# Fitting an antibody to a charged face of a BON domain

Arginine, lysine and glutamate crowd this site, beside a helix bearing leucine and valine. A binder must cover the nonpolar surface while compensating any charged groups it takes out of water. The target is a BON domain-containing protein from Pirellulaceae, possibly just one domain of it, and the binder is an antibody Fv.

Target sequence: MIPNPTIDDICRKIETSVQRVASITELRCTNEDGKFVLHGRASSREEALLAGVAARLVPGVQTISSELKVSRS

Starting heavy and light variable domains: VH: QVQLQQPGAELVKPGASVKMSCKASGYTFTKGYITWVKQRPGQGLEWIGDIDASDGETNYNEKFKSKATLTVDTSSSTAYMQLRSLTSEDSAVYYCARQEGYDIFDPGGYKYWGQGTSVTVSS VL: DIVLTQSPVSLAVSLGQRATISCRASESLLGIFYNDLYWYQQKPGQAPKLLIYRASSLQSGIPARFSGSGSRTDFTLTIHPVEADDVATYYCQQDYSGPITFGGGTKLEIK

Modelled complex:
Amino acid sequence: MIPNPTIDDICRKIETSVQRVASITELRCTNEDGKFVLHGRASSREEALLAGVAARLVPGVQTISSELKVSRS
Amino acid sequence: QVQLQQPGAELVKPGASVKMSCKASGYTFTKGYITWVKQRPGQGLEWIGDIDASDGETNYNEKFKSKATLTVDTSSSTAYMQLRSLTSEDSAVYYCARQEGYDIFDPGGYKYWGQGTSVTVSS
Amino acid sequence: DIVLTQSPVSLAVSLGQRATISCRASESLLGIFYNDLYWYQQKPGQAPKLLIYRASSLQSGIPARFSGSGSRTDFTLTIHPVEADDVATYYCQQDYSGPITFGGGTKLEIK
Repeated sequence: MIPNPTIDDICRKIETSVQRVASITELRCTNEDGKFVLHGRASSREEALLAGVAARLVPGVQTISSELKVSRS
Repeated sequence: QVQLQQPGAELVKPGASVKMSCKASGYTFTKGYITWVKQRPGQGLEWIGDIDASDGETNYNEKFKSKATLTVDTSSSTAYMQLRSLTSEDSAVYYCARQEGYDIFDPGGYKYWGQGTSVTVSS
Repeated sequence: DIVLTQSPVSLAVSLGQRATISCRASESLLGIFYNDLYWYQQKPGQAPKLLIYRASSLQSGIPARFSGSGSRTDFTLTIHPVEADDVATYYCQQDYSGPITFGGGTKLEIK
């Protein structure tokens, strides 16, 4: 796996933005086939939706895919 | 053309177990959840639980925790549900359905369903 | 668990008229962005078919004569005009919190 500094920087900003508004454990951003992807564990459906919104607020992020796990009680 | 294929029927005896399949095609199986729903004849829908196809992590309805076990086999793109200690109350149609991830641009709800497996527990 | 109470249990509607089906939730389904309430149609021997997502959004491929409305705890599925193909049982479903739950169903018939 070869790091891409521009992608890694954007993913770091995504992770920072998400953690400001949502409680996501094991949060990790990847880029898969040119699309940013969120991984991690959301404590609720609302937290997962907030994470997706926060990620899209990062400059340069137009599309993002969510693979967050959501607990159901 | 997302498809979920289920066997049509299972006839089983009281006290036995049954394991039914839900074979997925037309999408990346490891992305998303497979959900299981029970429907007794002439009655409504009950959520049993769901399973993350990537790693087998589950959420169960507490009512079904002692009755059902959900698993996946990623090499065959197939989800399984096993029902144990069968009684006449378990006679029902069992559906699998697919849920994508959680995102404000995904519509939500269950768009893709299997055709259901009819389980008959004969005394 | 969130209980969804549908009414009526059944109704008969003349072709071309309006059918109104109610779903009441035991607690609010309104999140930050939308109400987490879904409507399905189920015909005998078939799997449920998604009609309405997020209380009021029409699923792709569903005729515009189906519409959803309501917020928080009170939701309505409206079918206008009713056609013969609409004979089915209709279910609401929530995905707001706890286990997924469905309403008890409403059977629509043509009179």

All structures and binding outcomes here are computed predictions, not measurements. Numbering runs sequentially along each chain rather than following an antibody scheme. Each variant is compared with the reference, the best design so far, which at first is the starting Fv.

## Light G98Y

Does light G98Y strengthen the binder's hold on the target? No, predicted binding is far weaker. Gly98, in CDR-L3, only grazes the target's Arg72 and Ser73, and with tyrosine the complex cannot be placed reliably. The ring may not fit, or the loop may need glycine's backbone freedom.

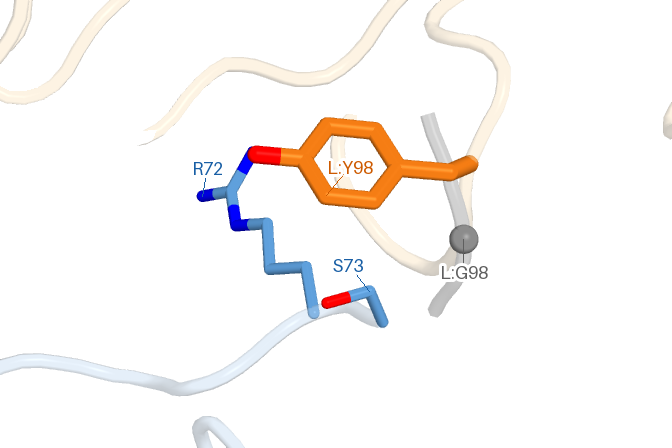
Light G98Y beside target Arg72 and Ser73, with the old residue in gray, the new in orange and the target in blue. In every panel, a dashed line is a polar contact in that particular model; the text goes by what most predictions agree on, which may be fewer bonds.

## Heavy N59D

Does heavy N59D push affinity up or down? Far down, by prediction. Asn59, in CDR-H2, rests against the target's Arg72, so an acid might seem attractive, yet aspartate yields no dependable pose. Heavy Asp50 and light Asp95 already pair with that arginine, and further negative charge may be a poor trade for the amide.

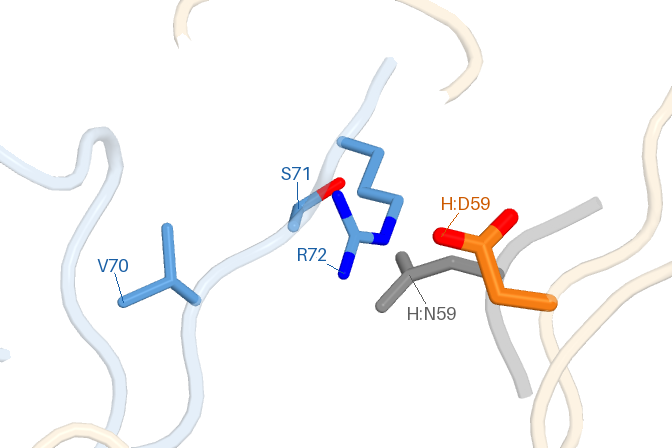
Heavy N59D with target Val70, Ser71 and Arg72.

## Heavy E57K

Is heavy E57K expected to bind less well than the reference? Yes, its predicted binding is much weaker. Glu57, in CDR-H2, forms salt bridges with the target's Arg41 and Lys69. Lysine leaves the binding arrangement uncertain, plausibly because attraction becomes repulsion.

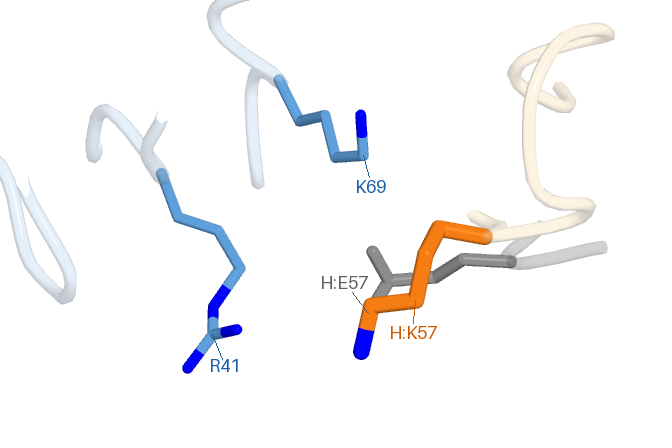
Heavy E57K with target Arg41 and Lys69.

## Heavy Y33F

Does heavy Y33F impair binding? Yes, predicted binding is impaired. Tyr33, in CDR-H1, merely brushes the target's Lys69, but phenylalanine gives no trustworthy pose. The hydroxyl appears to matter, though this faint contact does not explain why.

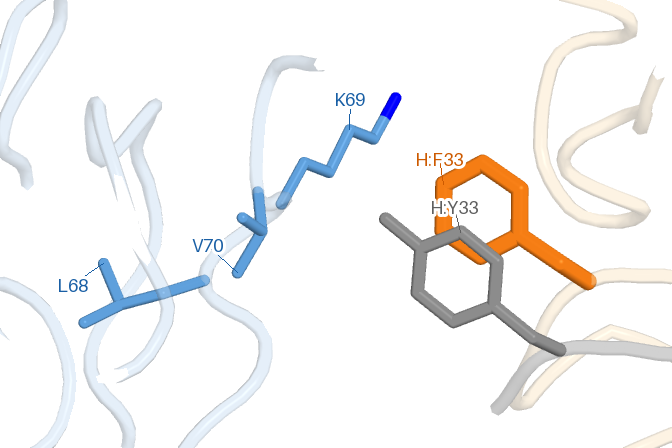
Heavy Y33F with target Leu68, Lys69 and Val70.

## Heavy N59G

Is heavy N59G a gain, a loss or neutral for binding? A large predicted loss. Glycine removes the side chain lying against the target's Arg72, and no convincing complex emerges. Since aspartate also fares badly, the amide itself is probably useful.

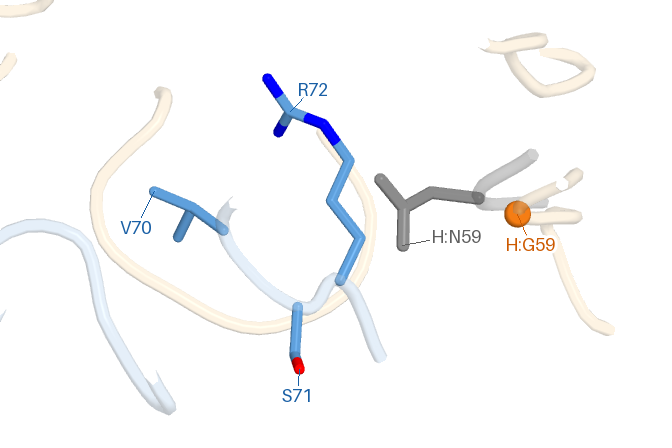
Heavy N59G with target Val70, Ser71 and Arg72.

## Light F33D

Does light F33D tighten the binder's grip? No, modelled binding weakens. Phe33, in CDR-L1, covers Leu49 and Val53 on the target's helix. With aspartate the pose is in doubt, likely because a small, strongly hydrated acid is a poor partner for nonpolar side chains.

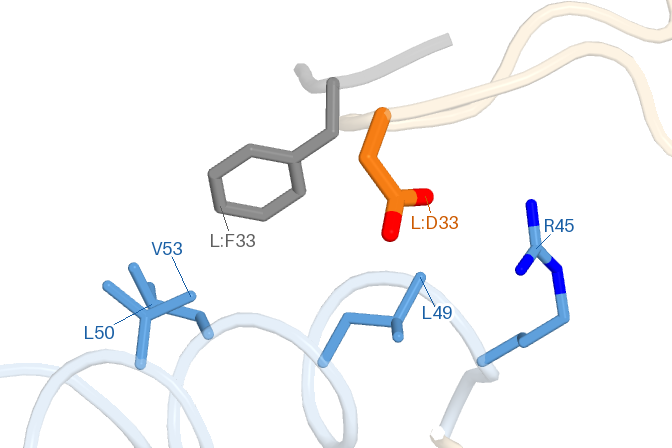
Light F33D with target Arg45, Leu49, Leu50 and Val53.

## Heavy Y102Q

Which way does heavy Y102Q move affinity? Neither way, the prediction suggests. Tyrosine and glutamine alike make only glancing contact with the target's Ser66 from CDR-H3, so the ring seems dispensable here. Heavy Ile104 gains contact with target Gly52, while heavy Lys31 loses its salt bridge to target Glu32. The mutation is not kept.

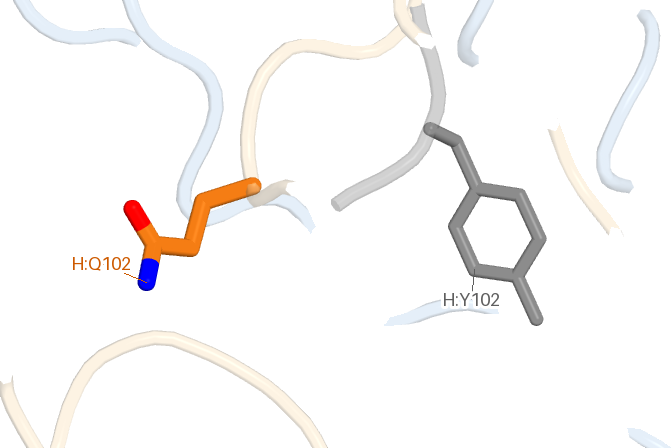
Heavy Y102Q, with the old binder laid onto the new pose and no target residue close enough to draw.

## Light G98M

Is light G98M expected to bind less well than the reference? Yes, far poorer binding is predicted. The glycine's slight contact with target Arg72 and Ser73 gives way to an unresolved pose. Flexible methionine does as poorly as tyrosine, suggesting that this spot needs glycine's smallness or its backbone geometry.

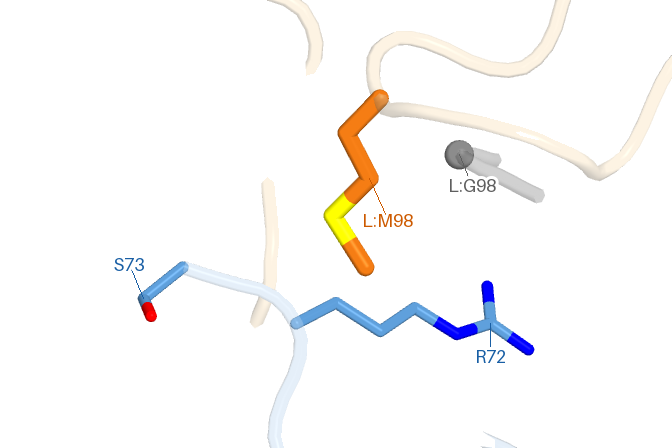
Light G98M with target Arg72 and Ser73.

## Heavy D55N

Does heavy D55N harm binding? Yes, computed binding suffers. Asp55, in CDR-H2, forms a salt bridge with the target's Lys69. Asparagine keeps the shape without the charge and produces no reliable complex, so the charge probably counts.

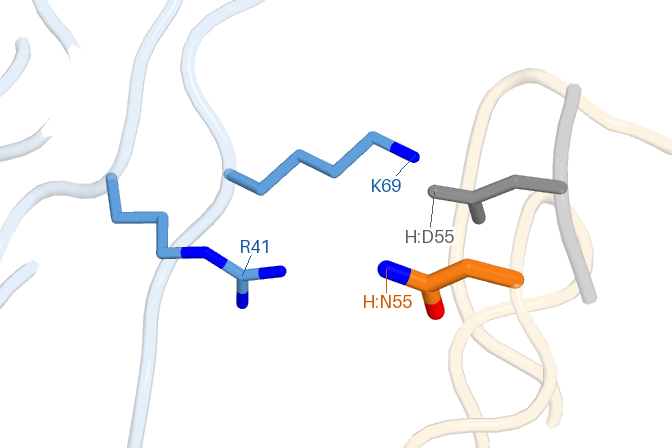
Heavy D55N with target Arg41 and Lys69.

## Light Y34Q

Gain, loss or neutral: which describes light Y34Q? Neutral, in the prediction. Tyr34, in CDR-L1, leans on the target's Leu49, whereas glutamine finds no lasting contact. Light Asp36 comes near the like-charged target Glu46, and heavy Lys31 loses its bridge to target Glu32. The contacts do not explain why this costs so little. The starting Fv remains the reference.

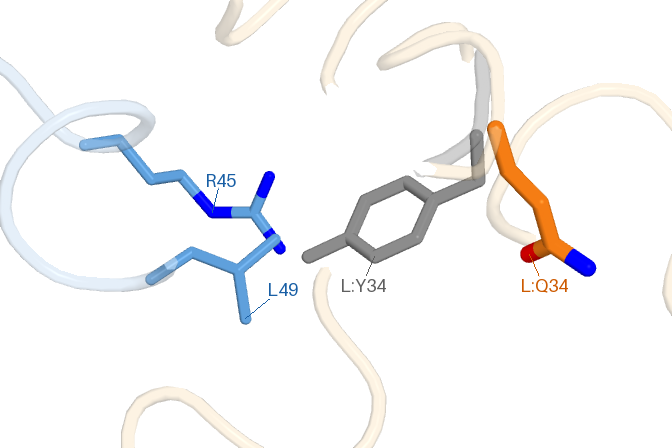
Light Y34Q with target Arg45 and Leu49.

## Heavy E57D

Does heavy E57D strengthen the hold on the target? Yes, predicted binding is stronger. Aspartate keeps the salt bridge to target Arg41 and still lies against Lys69, although the bridge to that lysine drops out. The contacts show no obvious gain, but a shorter acid may supply the needed charge with less flexibility to give up. This variant becomes the reference.

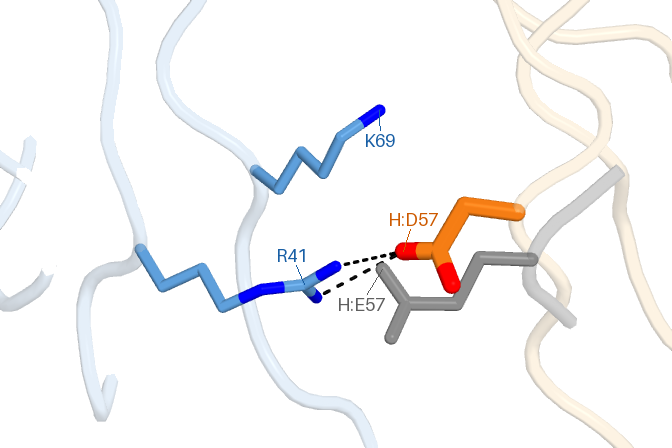
Heavy E57D with target Arg41 and Lys69.

## Heavy N59V

Does heavy N59V raise or lower affinity? It lowers predicted affinity sharply. Valine still touches the target's Arg72, but the binder shifts. Heavy Tyr33 gains contact and a backbone hydrogen bond with target Val70, and heavy Asp55 bridges to Arg41, while heavy Asp103 loses its hold on target Ser65 and Ser66. Like aspartate and glycine, valine lacks the amide's hydrogen-bond donor, which may help position the binder.

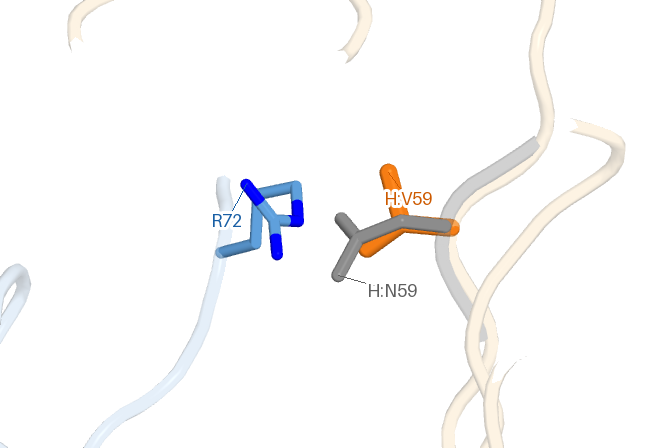
Heavy N59V with target Arg72, the old binder laid onto the new pose.

## Heavy D52F

Is heavy D52F predicted to bind less well than the reference? No, its predicted binding is much better. This CDR-H2 position trades a salt bridge with the target's Lys69 for a ring lying against it. Heavy Tyr33 also settles against the lysine and hydrogen-bonds to the backbone of target Val70. With heavy Asp55 and Asp57 nearby to balance the charge, covering lysine's hydrocarbon stem is probably worth more than another acid. The mutation joins E57D in the reference.

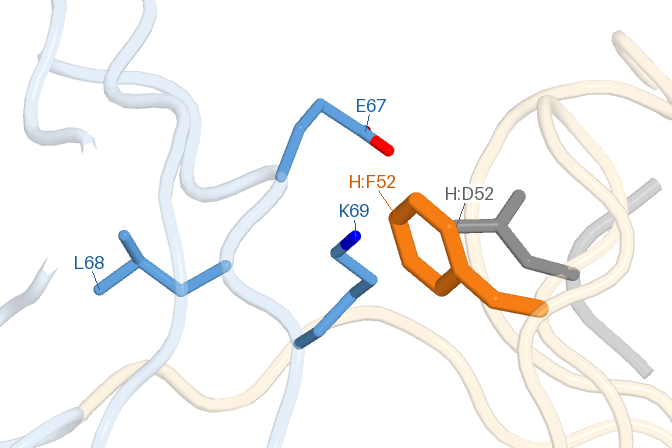
Heavy D52F with target Glu67, Leu68 and Lys69.

## Light D36S

Does light D36S impair binding? No, it improves predicted binding. Asp36, in CDR-L1, forms a salt bridge with the target's Arg45 but also sits near its Glu46. Serine hardly reaches Arg45, and heavy Ile104 now contacts that arginine. Relief of repulsion, with this new packing, seems to outweigh the lost bridge. The mutation is added to the reference.

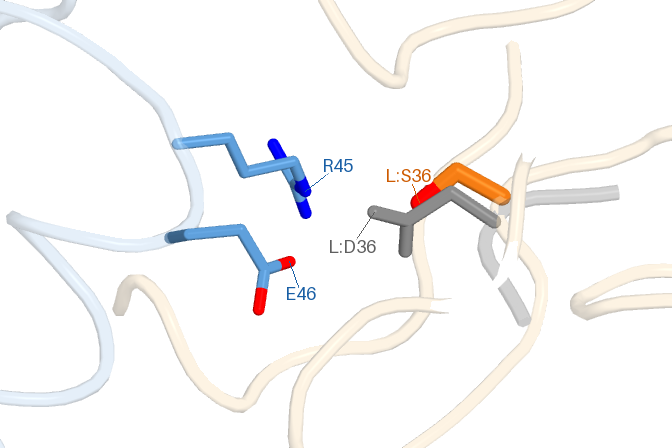
Light D36S with target Arg45 and Glu46.

## Light P99F

Does light P99F count as a gain, a loss or neutral? A large computed loss. In CDR-L3, phenylalanine turns proline's faint contact with target Arg72 into a fuller one, and light Gly98 gains a hydrogen bond there. Heavy Phe52 and Phe105 also reach target Glu67 and Ile64, respectively. However, heavy Tyr102 leaves target Glu67, and heavy Asp103 leaves Ser65 and Ser66. Proline may preserve a loop shape that keeps CDR-H3 seated.

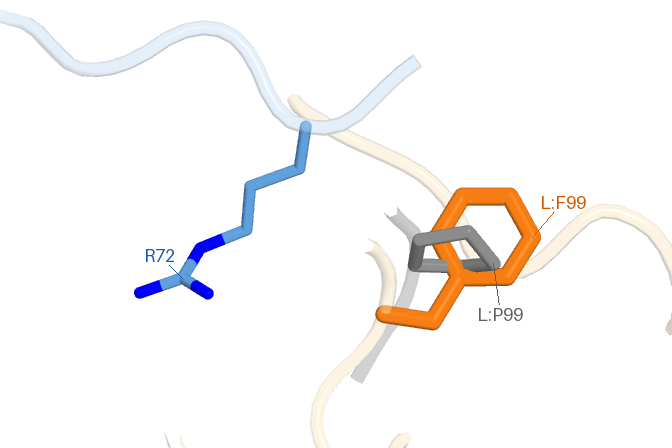
Light P99F with target Arg72.

## Heavy Y33Q

Does heavy Y33Q give the binder a firmer hold? No, modelled binding is far weaker. Tyr33 now lies against the target's Lys69 and hydrogen-bonds to the Val70 backbone, and glutamine does neither. Heavy Lys31 and Tyr102 lose packing against target Glu67, and heavy Asp103 loses its salt bridge to Arg56. Together with Y33F, this suggests that both ring and hydroxyl matter.

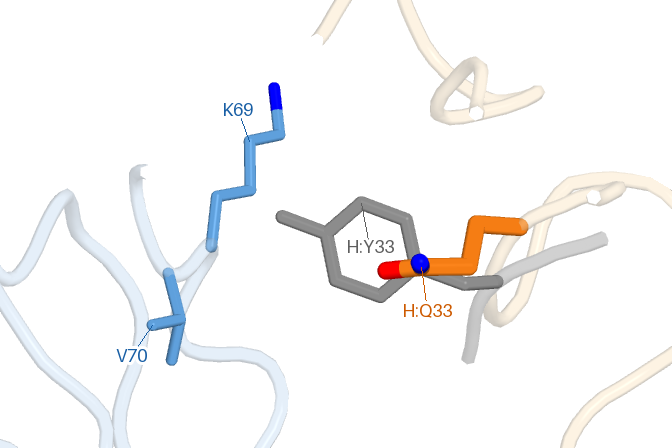
Heavy Y33Q with target Lys69 and Val70.

## Light D95F

Does light D95F send affinity up or down? Steeply down, in the prediction. Asp95, in CDR-L3, bridges the target's Arg45 and Arg72. Phenylalanine only rests against Arg45, as heavy Pro107 now does too. Heavy Tyr102 loses target Glu67, and heavy Asp103 loses its Arg56 bridge and Ser65 contact. A ring probably cannot replace an acid shared between arginines.

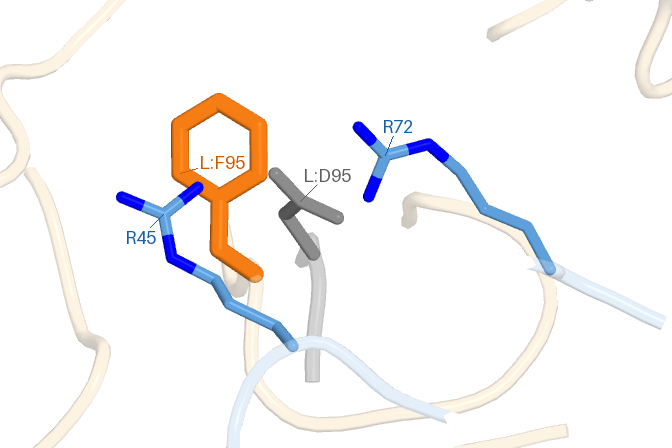
Light D95F with target Arg45 and Arg72.

## The resulting design

The best design carries heavy D52F/E57D and light D36S. It is predicted to bind far better than the starting Fv, with a confidently modelled interface in which heavy Asp57 bridges both target Arg41 and Lys69.

Final sequences: VH: QVQLQQPGAELVKPGASVKMSCKASGYTFTKGYITWVKQRPGQGLEWIGDIFASDGDTNYNEKFKSKATLTVDTSSSTAYMQLRSLTSEDSAVYYCARQEGYDIFDPGGYKYWGQGTSVTVSS VL: DIVLTQSPVSLAVSLGQRATISCRASESLLGIFYNSLYWYQQKPGQAPKLLIYRASSLQSGIPARFSGSGSRTDFTLTIHPVEADDVATYYCQQDYSGPITFGGGTKLEIK

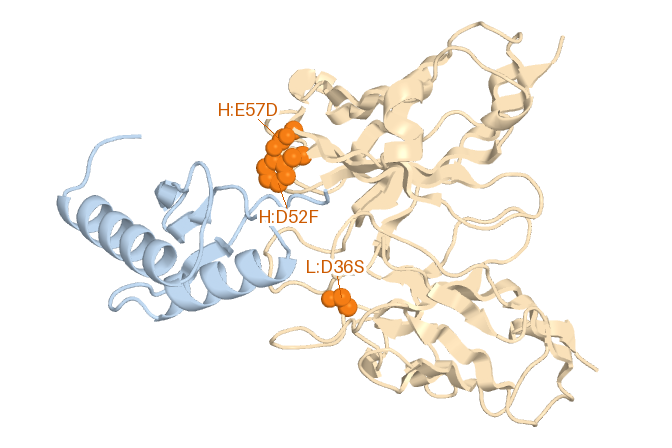
The whole final complex, with the target in pale blue, the binder in pale orange and side chains that differ from the start as orange spheres.

## What this target wants

Around target Arg41 and Lys69, the predictions favor acids combined with aromatic cover: aspartates at heavy 55 and 57, phenylalanine at heavy 52 and tyrosine at heavy 33, which also reaches the Val70 backbone.

At target Arg72, they favor keeping light Asp95, shared with Arg45, and heavy Asn59, which in the final model hydrogen-bonds to the target's Val70 and Arg72 backbone. Heavy Asp50 adds a salt bridge, though it is never varied.

The helix around target Leu49 and Val53 suits nonpolar partners such as light Phe33 and the untested heavy Ile104 and Phe105. Heavy Asp103, also untested, ties down target Arg56, Ser65 and Ser66, and several poorer variants loosen these ties. Beside target Arg45 and Glu46, serine is preferred to aspartate at light 36. Heavy 102 and light 34 each tolerate glutamine in the starting Fv.

The predictions argue against positive charge at heavy 57, an acid facing the nonpolar helix, replacing heavy Asn59 or Tyr33, and bulky residues at light 95, 98 or 99. A salt bridge appears most worth keeping when it brings no nearby repulsion and does not merely repeat what neighboring acids supply.